Nanobody variants against nuclear transport factor 2

The target was nuclear transport factor 2: MDADAVAKAFVEHYYRTFDTNRPALVSLYQDGSMLTFEGQQFLGAAAIAGKLGSLPFAQCHHDINTVDCQPSGPQGGMLVFVSGSLRTGPDEHPLKFSQMFQLLPAGGNFYVQNDMFRLNYG

The starting nanobody, numbered sequentially rather than by an antibody scheme, was: QVQLQESGGGLVQAGGSLRLSCTTSGFTSKSGWLSWFRQAPGEEREFVGAILTSTGYTDYADSVKGRFTISRDNAKNTFYLQMNSLKTEDTAVYYCAAKDSVIGSWETDIVYWGQGTQVTVSS

The two are predicted to dock like this:
């Protein structure tokens, strides 16, 4: 029940930060975190932040359609599955995407342990 | 307005126990963290433990695991730090804190802090 509130708060924070202050996303990841972005893997907060910062999304806006969540193991972790659309400029067609996060708790916070992003071509 | 107030600090012998209380007013987040931090003289403030308001999940620093326990009483808007098997190294000012976000940083997010309560563990 209460996990939905955490997942929604995380998703709101993540995409707002992505769309308005992308370099700050580095603080959401750790050395053991992994991003798979369209099939390409990046390990560690620095590599992940580097990939996200290199994306040609100058004026990015995420519209979130669905958020699902469920527990990830017995240690307070959570899986979050997101679907939505992404605009990379004011006149660009929206791109449909899916993204999965695994959140783990540490130090009175959650961090992203695993992150998988995929554009949905159809 | 959010206000946090610690109580229960004092002098205790090594091996003893002490319970700290933090009364919270105005903090209504169902998706935030309630935490304890401590600071010894000349040291940086360090994380002790936290409880997630939505689920009651608790997390602790390695240095206190197995000795300290966080609990809460929602009816009294109070959360607690039960400290057992105290060591002289636990001597510090203990602060309670509240963060309205489940993710982000205790340094960059909006965080509410108590005034601190002294805990002194004598040998």
């Amino acid at each position: 029940m209460d996990a939905d509130a955490v997942a929604k708060a995380f998703v709101e924070h993540y995409y707002r930060t992505f769309d308005t202050n992308r370099p700050a996303l580095v603080s959401l990841y750790q050395d053991g975190s992994m991003l798979t972005f369209e099939g390409q893997q990046f390990l560690g907060a620095a590599a992940i932040a580097g990939k996200l910062g290199s994306l040609p999304f100058a004026q990015c806006h995420h519209d979130i359609n669905t958020v699902d969540c469920q527990p990830s193991g017995p240690q307070g972790g959570m899986l979050v599955f997101v679907s939505g659309s992404l605009r990379t400029g004011p006149d660009e067609h929206p791109l449909k995407f899916s993204q999965m996060f695994q959140l783990l708790p540490a130090g009175g916070n959650f961090y992203v342990q695993n992150d998988m992003f995929r554009l949905n071509y159809g | 307005q959010v206000q946090l107030q610690e109580s229960g600090g004092g002098l205790v012998q090594a091996g003893g126990s002490l319970r700290l209380s933090c009364t919270t007013s105005g903090f209504t987040s169902k998706s935030g963290w309630l935490s304890w931090f401590r600071q010894a003289p000349g040291e940086e403030r360090e994380f002790v433990g936290a409880i997630l308001t939505s689920t009651g999940y608790t997390d602790y620093a390695d240095s206190v695991k197995g000795r300290f326990t966080i609990s809460r009483d929602n009816a009294k808007n109070t959360f607690y730090l039960q400290m057992n098997s105290l060591k002289t190294e636990d001597t510090a000012v203990y602060y309670c804190a509240a963060k309205d976000s489940v993710i982000g940083s205790w340094e960059t997010d909006i965080v509410y802090w108590g005034q601190g309560t002294q805990v002194t563990v004598s040998s």

All structures and changes in binding described here were predicted, not measured.

S31T, in the binder's CDR1, was predicted to be binding-neutral. Serine lay against the target's helical A5, and threonine's extra methyl group extended the contact to A9 without evident benefit. The starting sequence remained the working design.

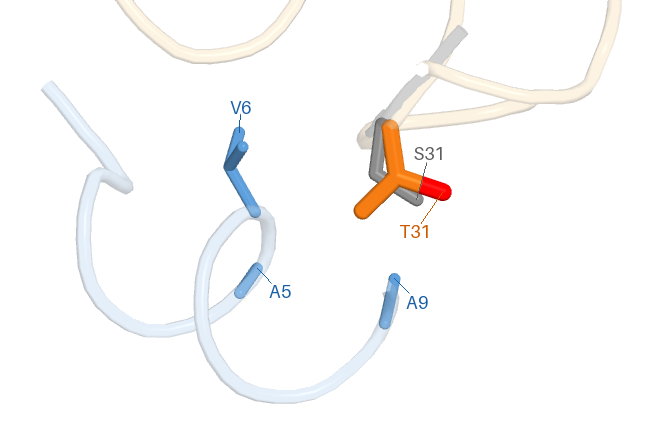
S31T beside target A5, V6 and A9, with the old side chain gray, the new one orange and target residues blue. Only one of the repeated predictions is pictured each time, with dashes for its possible hydrogen bonds; some don't hold up in repeat predictions, and the text doesn't count them.

Versus the working design, W33K in CDR1 was predicted to bind far worse. Tryptophan had covered target P105, G108, N109 and F110 and hydrogen-bonded to the G108 backbone. The lysine variant could not be placed reliably, probably because a flexible, charged chain cannot replace that broad ring.

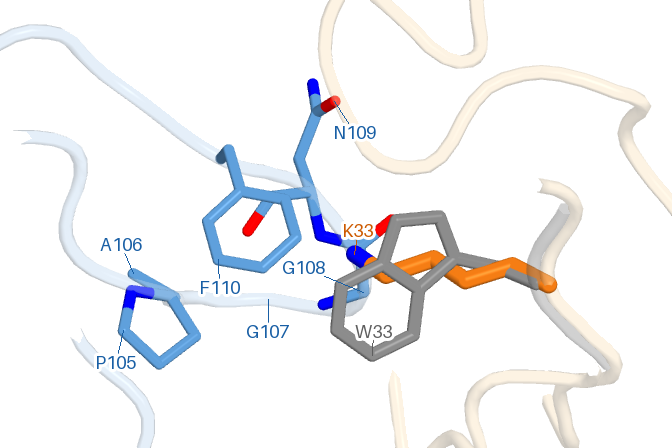
W33K laid onto the earlier pose, with target P105 through F110.

The A50S variant's modelled binding paralleled that of the working design. Alanine and serine at this CDR2 position both only grazed target G108, so the added hydroxyl apparently had little to do.

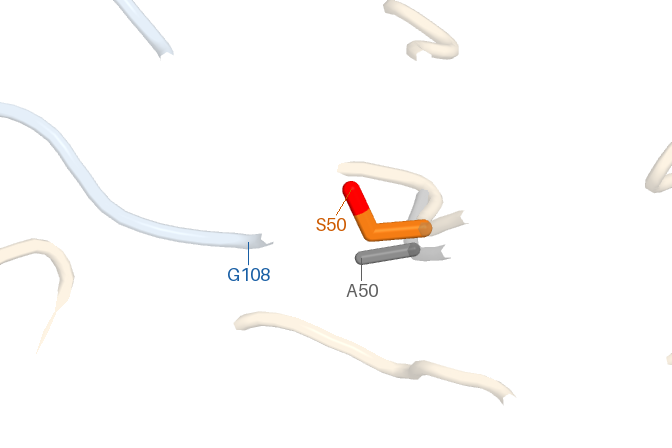
A50S beside target G108.

W106L, in CDR3, brought no predicted change from the working design. Tryptophan's hydrogen bonds to the backbone of target G107 and G108 disappeared, and leucine made no lasting contact. A new backbone hydrogen bond from binder I103 to target N109 may have compensated.

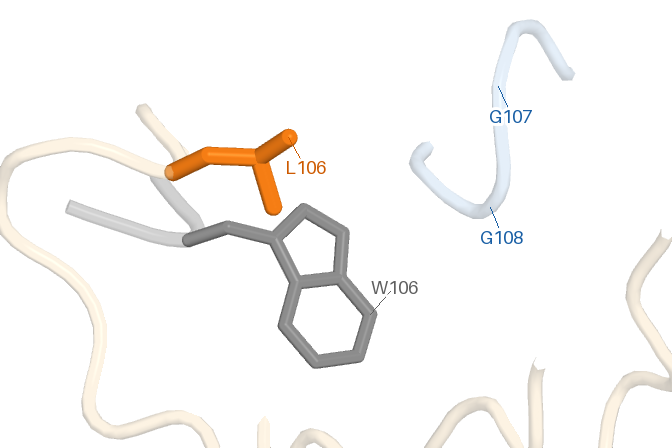
W106L beside target G107 and G108.

L52F, in CDR2, was a predicted loss for binding. Leucine had rested against target F110, while the variant's placement was uncertain. Both side chains are hydrophobic, which suggested that the trouble lay in the ring's bulk or shape.

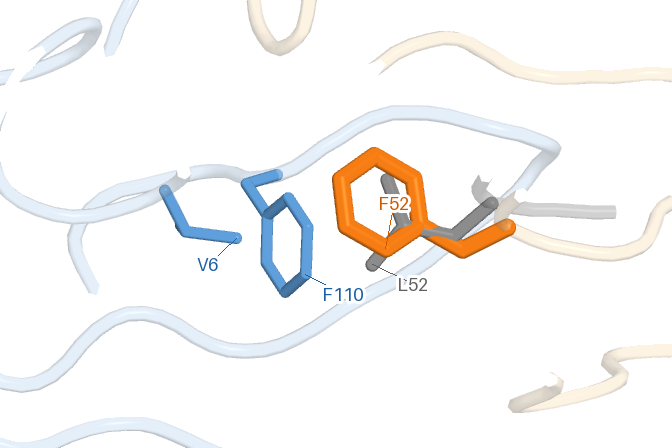
L52F beside target V6 and F110.

Compared with the working design, K99Q in CDR3 was expected to bind far worse. Lysine had hydrogen-bonded to target N109, and no dependable arrangement emerged with glutamine. Although glutamine can also donate hydrogen bonds, it may have lacked the necessary reach or charge.

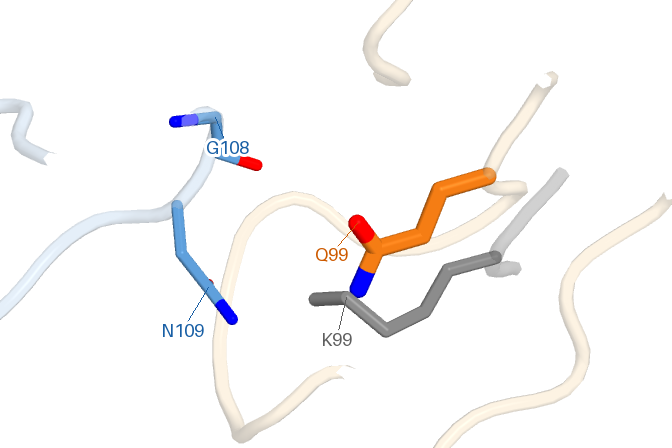
K99Q beside target G108 and N109.

The I103A variant outperformed the working design in predicted binding. In CDR3, isoleucine had touched target F10, H13, L28 and F110, whereas alanine kept only F10 and F110. Neighbouring binder V102 traded packing against target F110 for F10. The smaller residue may have let the loop settle more comfortably against the helix. This variant became the working design.

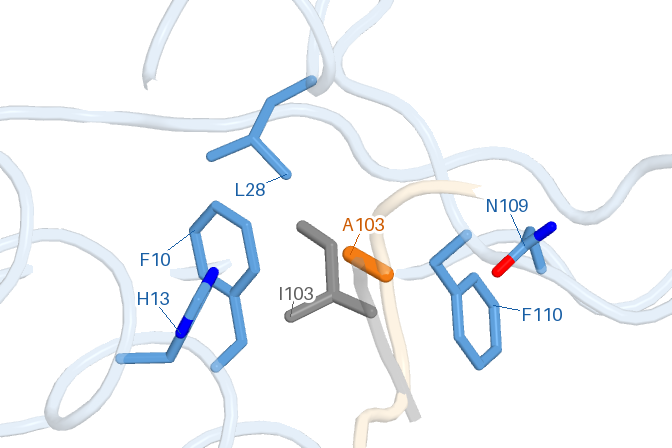
I103A among target F10, H13, L28, N109 and F110.

L52V was a large computed regression from the new working design. Leucine here spanned target V6 and F110, but the shorter valine reached only F110. Binder A103 also lost target F110, while binder T55 gained contact with target D2. Together with L52F, this suggested a space closely fitted to leucine.

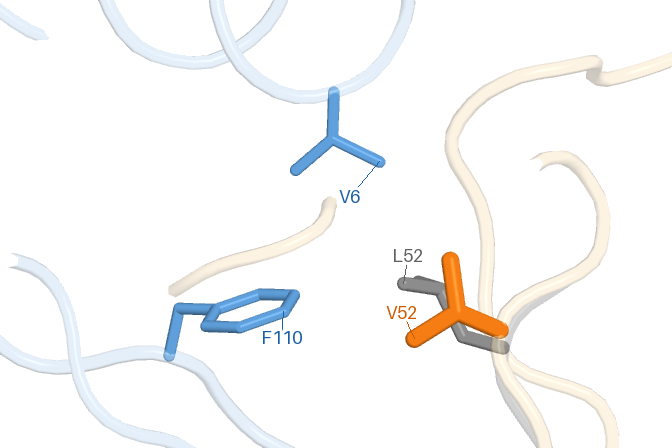
L52V beside target V6 and F110.

A50T was modelled as binding-neutral. Threonine pressed against target G108, which alanine had only brushed, and binder K99 gained a hydrogen bond to that residue's backbone. Losses may have offset this: binder F47 and A103 drew away from target G108 and F110 respectively, and binder D59 lost its hydrogen bond to target G107.

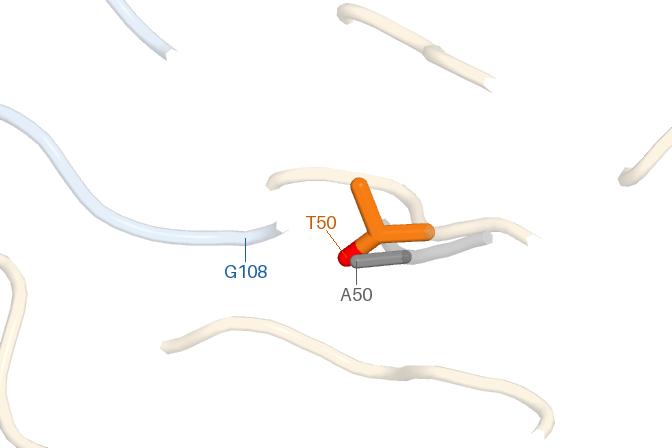
A50T beside target G108.

Versus the working design, D59L in CDR2 was predicted to bind far worse. Aspartate had accepted a hydrogen bond from the backbone of target G107, which leucine's side chain cannot do, and the variant had no trustworthy placement. Since A50T had lost that bond without a net penalty, putting a greasy group beside the polar backbone may also have mattered.

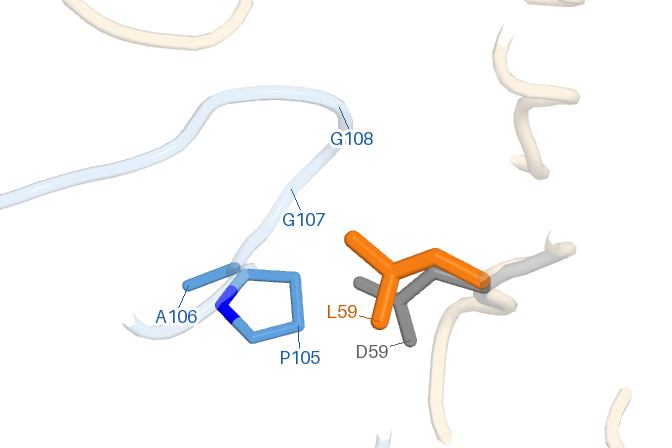
D59L laid onto the earlier pose, with target P105 through G108.

The W33L variant's computed binding fell far below that of the working design. Tryptophan had hydrogen-bonded to the target's G108 backbone and lain across G108, N109 and F110. As with lysine, the complex could not be modelled with confidence, suggesting that hydrophobicity alone was no substitute for the indole ring.

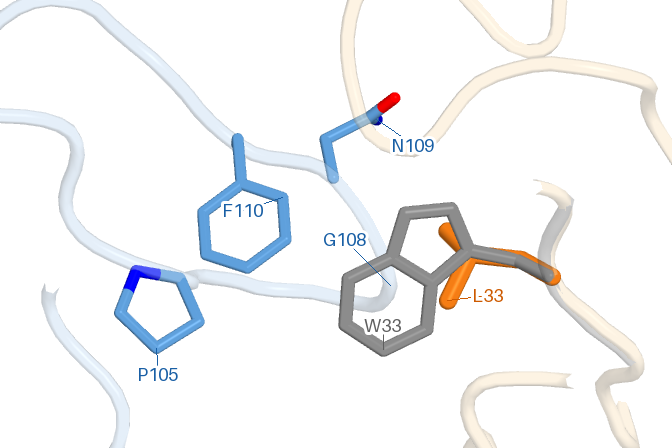
W33L laid onto the earlier pose, with target P105, G108, N109 and F110.

T55Y, in CDR2, gave no change from the working design in the prediction. Threonine had touched target M1, and tyrosine instead met D2 and A3. The swap seemed to exchange comparable contacts along the target's N-terminus.

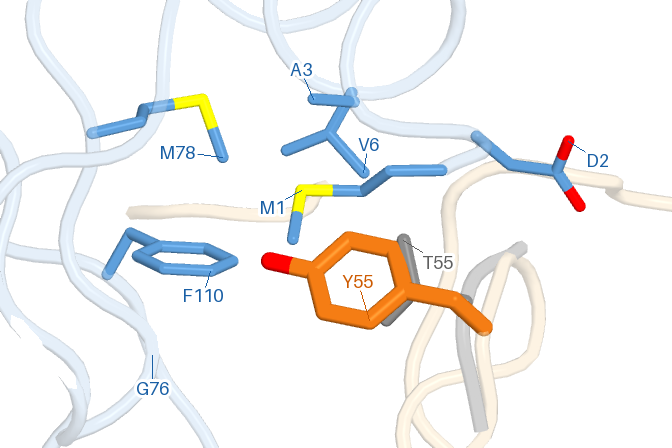
T55Y with nearby target residues, including M1, D2 and A3.

S105L, in CDR3, was a loss for modelled binding. Serine had scarcely reached target N109, while leucine leaned on target S27. Binder V102 gained target A9, but binder A103 lost target F110. The larger residue may have shifted the loop unfavorably, though the contacts alone did not explain the loss.

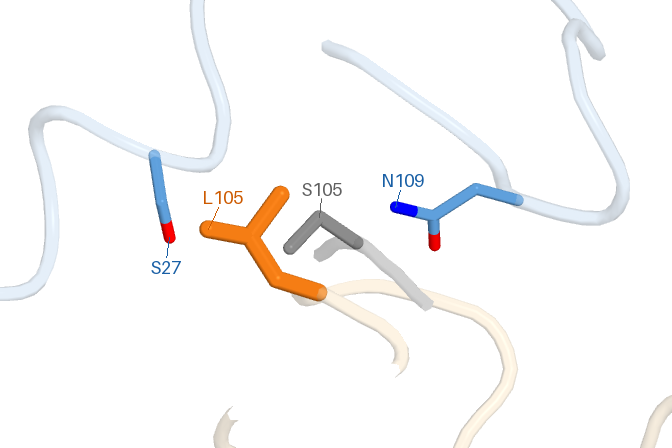
S105L beside target S27 and N109.

Relative to the working design, S31F was expected to bind worse. Serine had skimmed target A5, V6 and A9, and phenylalanine made firmer contact with A5 and A9. Given that threonine had been tolerated, the ring was perhaps too bulky to sit easily against this helix.

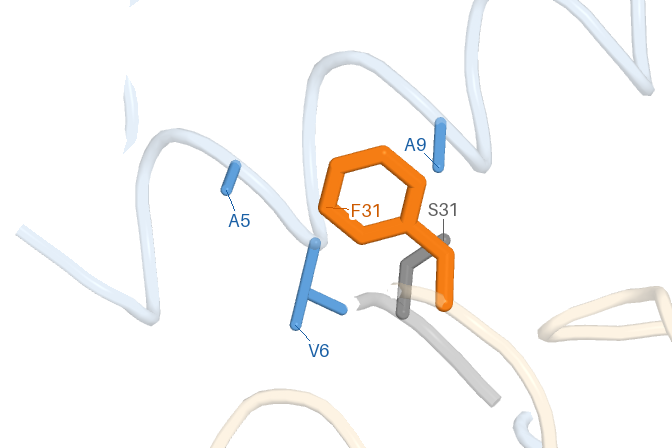
S31F beside target A5, V6 and A9.

The S54G variant's predicted binding surpassed that of the working design. This CDR2 serine had rested against target D2, whereas glycine formed a backbone-to-backbone hydrogen bond with it. Having no side chain, glycine probably allowed a closer approach or a more suitable turn. The swap joined I103A in the working design.

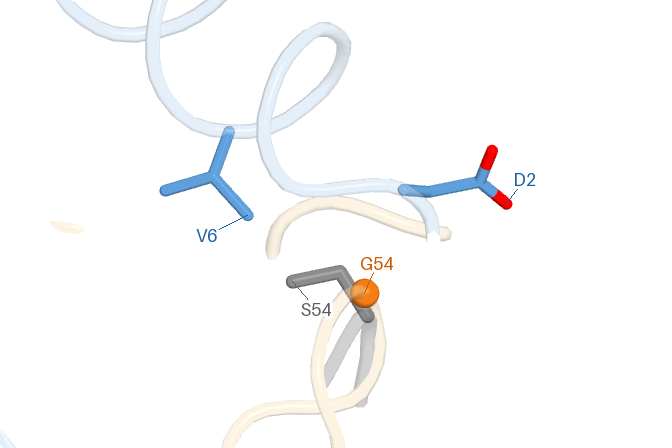
S54G beside target D2 and V6.

G54W was a large predicted regression from that working design. Glycine had supported the backbone hydrogen bond with target D2, and with tryptophan the binder's position became uncertain. The order of glycine, then serine, then tryptophan was consistent with very little room here.

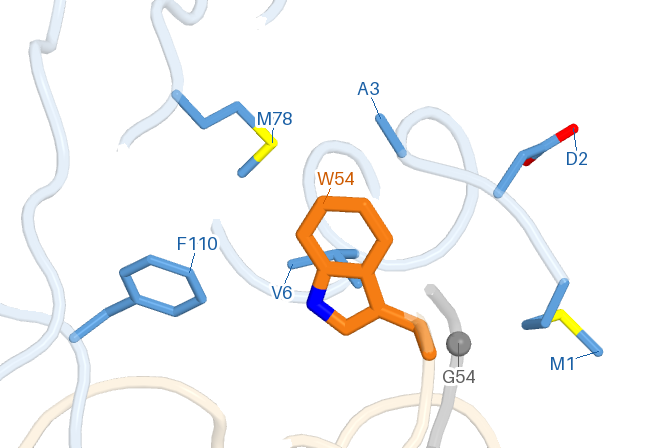
G54W among target M1, D2, A3, V6, M78 and F110.

S31T, repeated on the updated working design, was again binding-neutral in the prediction. Threonine turned serine's glancing approaches to target A5, V6 and A9 into closer packing, which apparently added little.

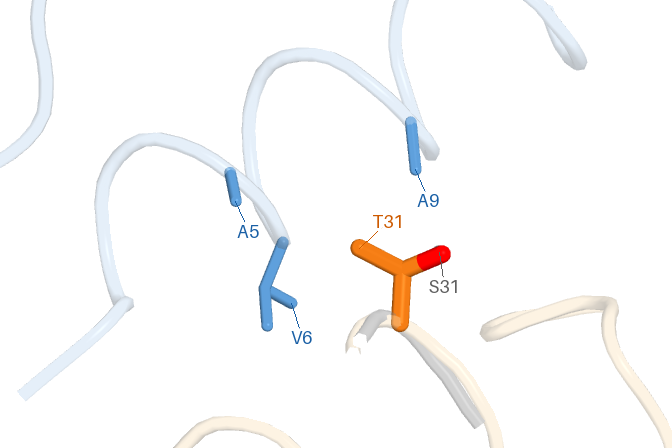
S31T beside target A5, V6 and A9.

Versus the working design, Y57V in CDR2 was computed to bind better. Valine kept tyrosine's contacts with target G76 and P105 but gave up both packing against Q75 and a hydrogen bond to its backbone. Binder D59 gained contact with target P105 and A106 and a hydrogen bond to the G108 backbone, while binder W33 lost its own bond to G108. The smaller side chain may have let D59 settle closer to the target loop. The swap was kept.

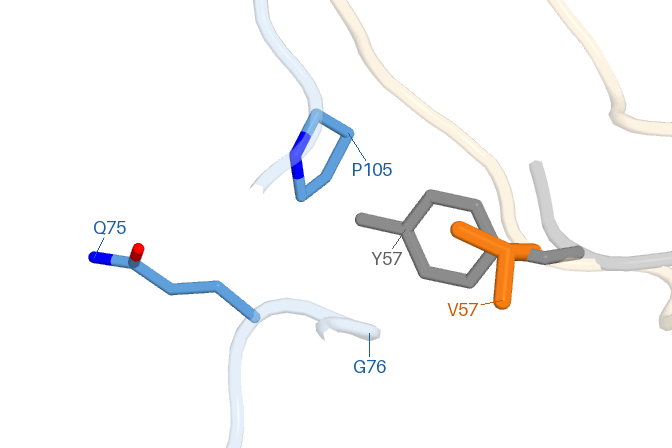
Y57V beside target Q75, G76 and P105.

The best design overall carried I103A, S54G and Y57V, and was predicted to bind far better than the start, with a confidently modelled interface. Its sequence was: QVQLQESGGGLVQAGGSLRLSCTTSGFTSKSGWLSWFRQAPGEEREFVGAILTGTGVTDYADSVKGRFTISRDNAKNTFYLQMNSLKTEDTAVYYCAAKDSVAGSWETDIVYWGQGTQVTVSS

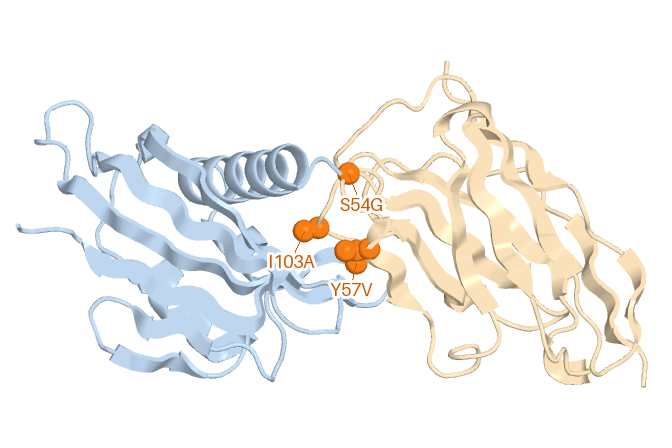
The whole final complex, with the target pale blue, the binder pale orange and side chains that differ from the start as orange spheres.

The predictions favored a binder that gripped the target's P105 to F110 stretch with both packing and hydrogen bonds. The glycines in that stretch leave its backbone accessible to polar partners. On the binder, this called for a broad tryptophan at 33, an aspartate at 59 to bond with the backbone of target G107 and G108, and a lysine at 99 to reach target N109. Leucine at binder position 52 bridged target V6 and F110 and was preferred to both a smaller and a larger hydrophobic residue.

Binder F47 also lay against the target's glycines, while the backbones of binder V102 and G104 bonded to target F110 and N109 respectively, and binder K30 formed a salt bridge with target D2. These positions were not varied, so their importance remained untested.

Around that core, the predictions favored smaller binder residues: glycine at 54 beside target D2, valine at 57 beside target P105, and alanine at 103 beside target F10. Binder positions 50, 55 and 106 tolerated the swaps tried. The predictions argued against replacing the binder's W33, L52, D59 or K99, and against adding bulk at its positions 31, 54 or 105, even where a larger side chain made new contacts.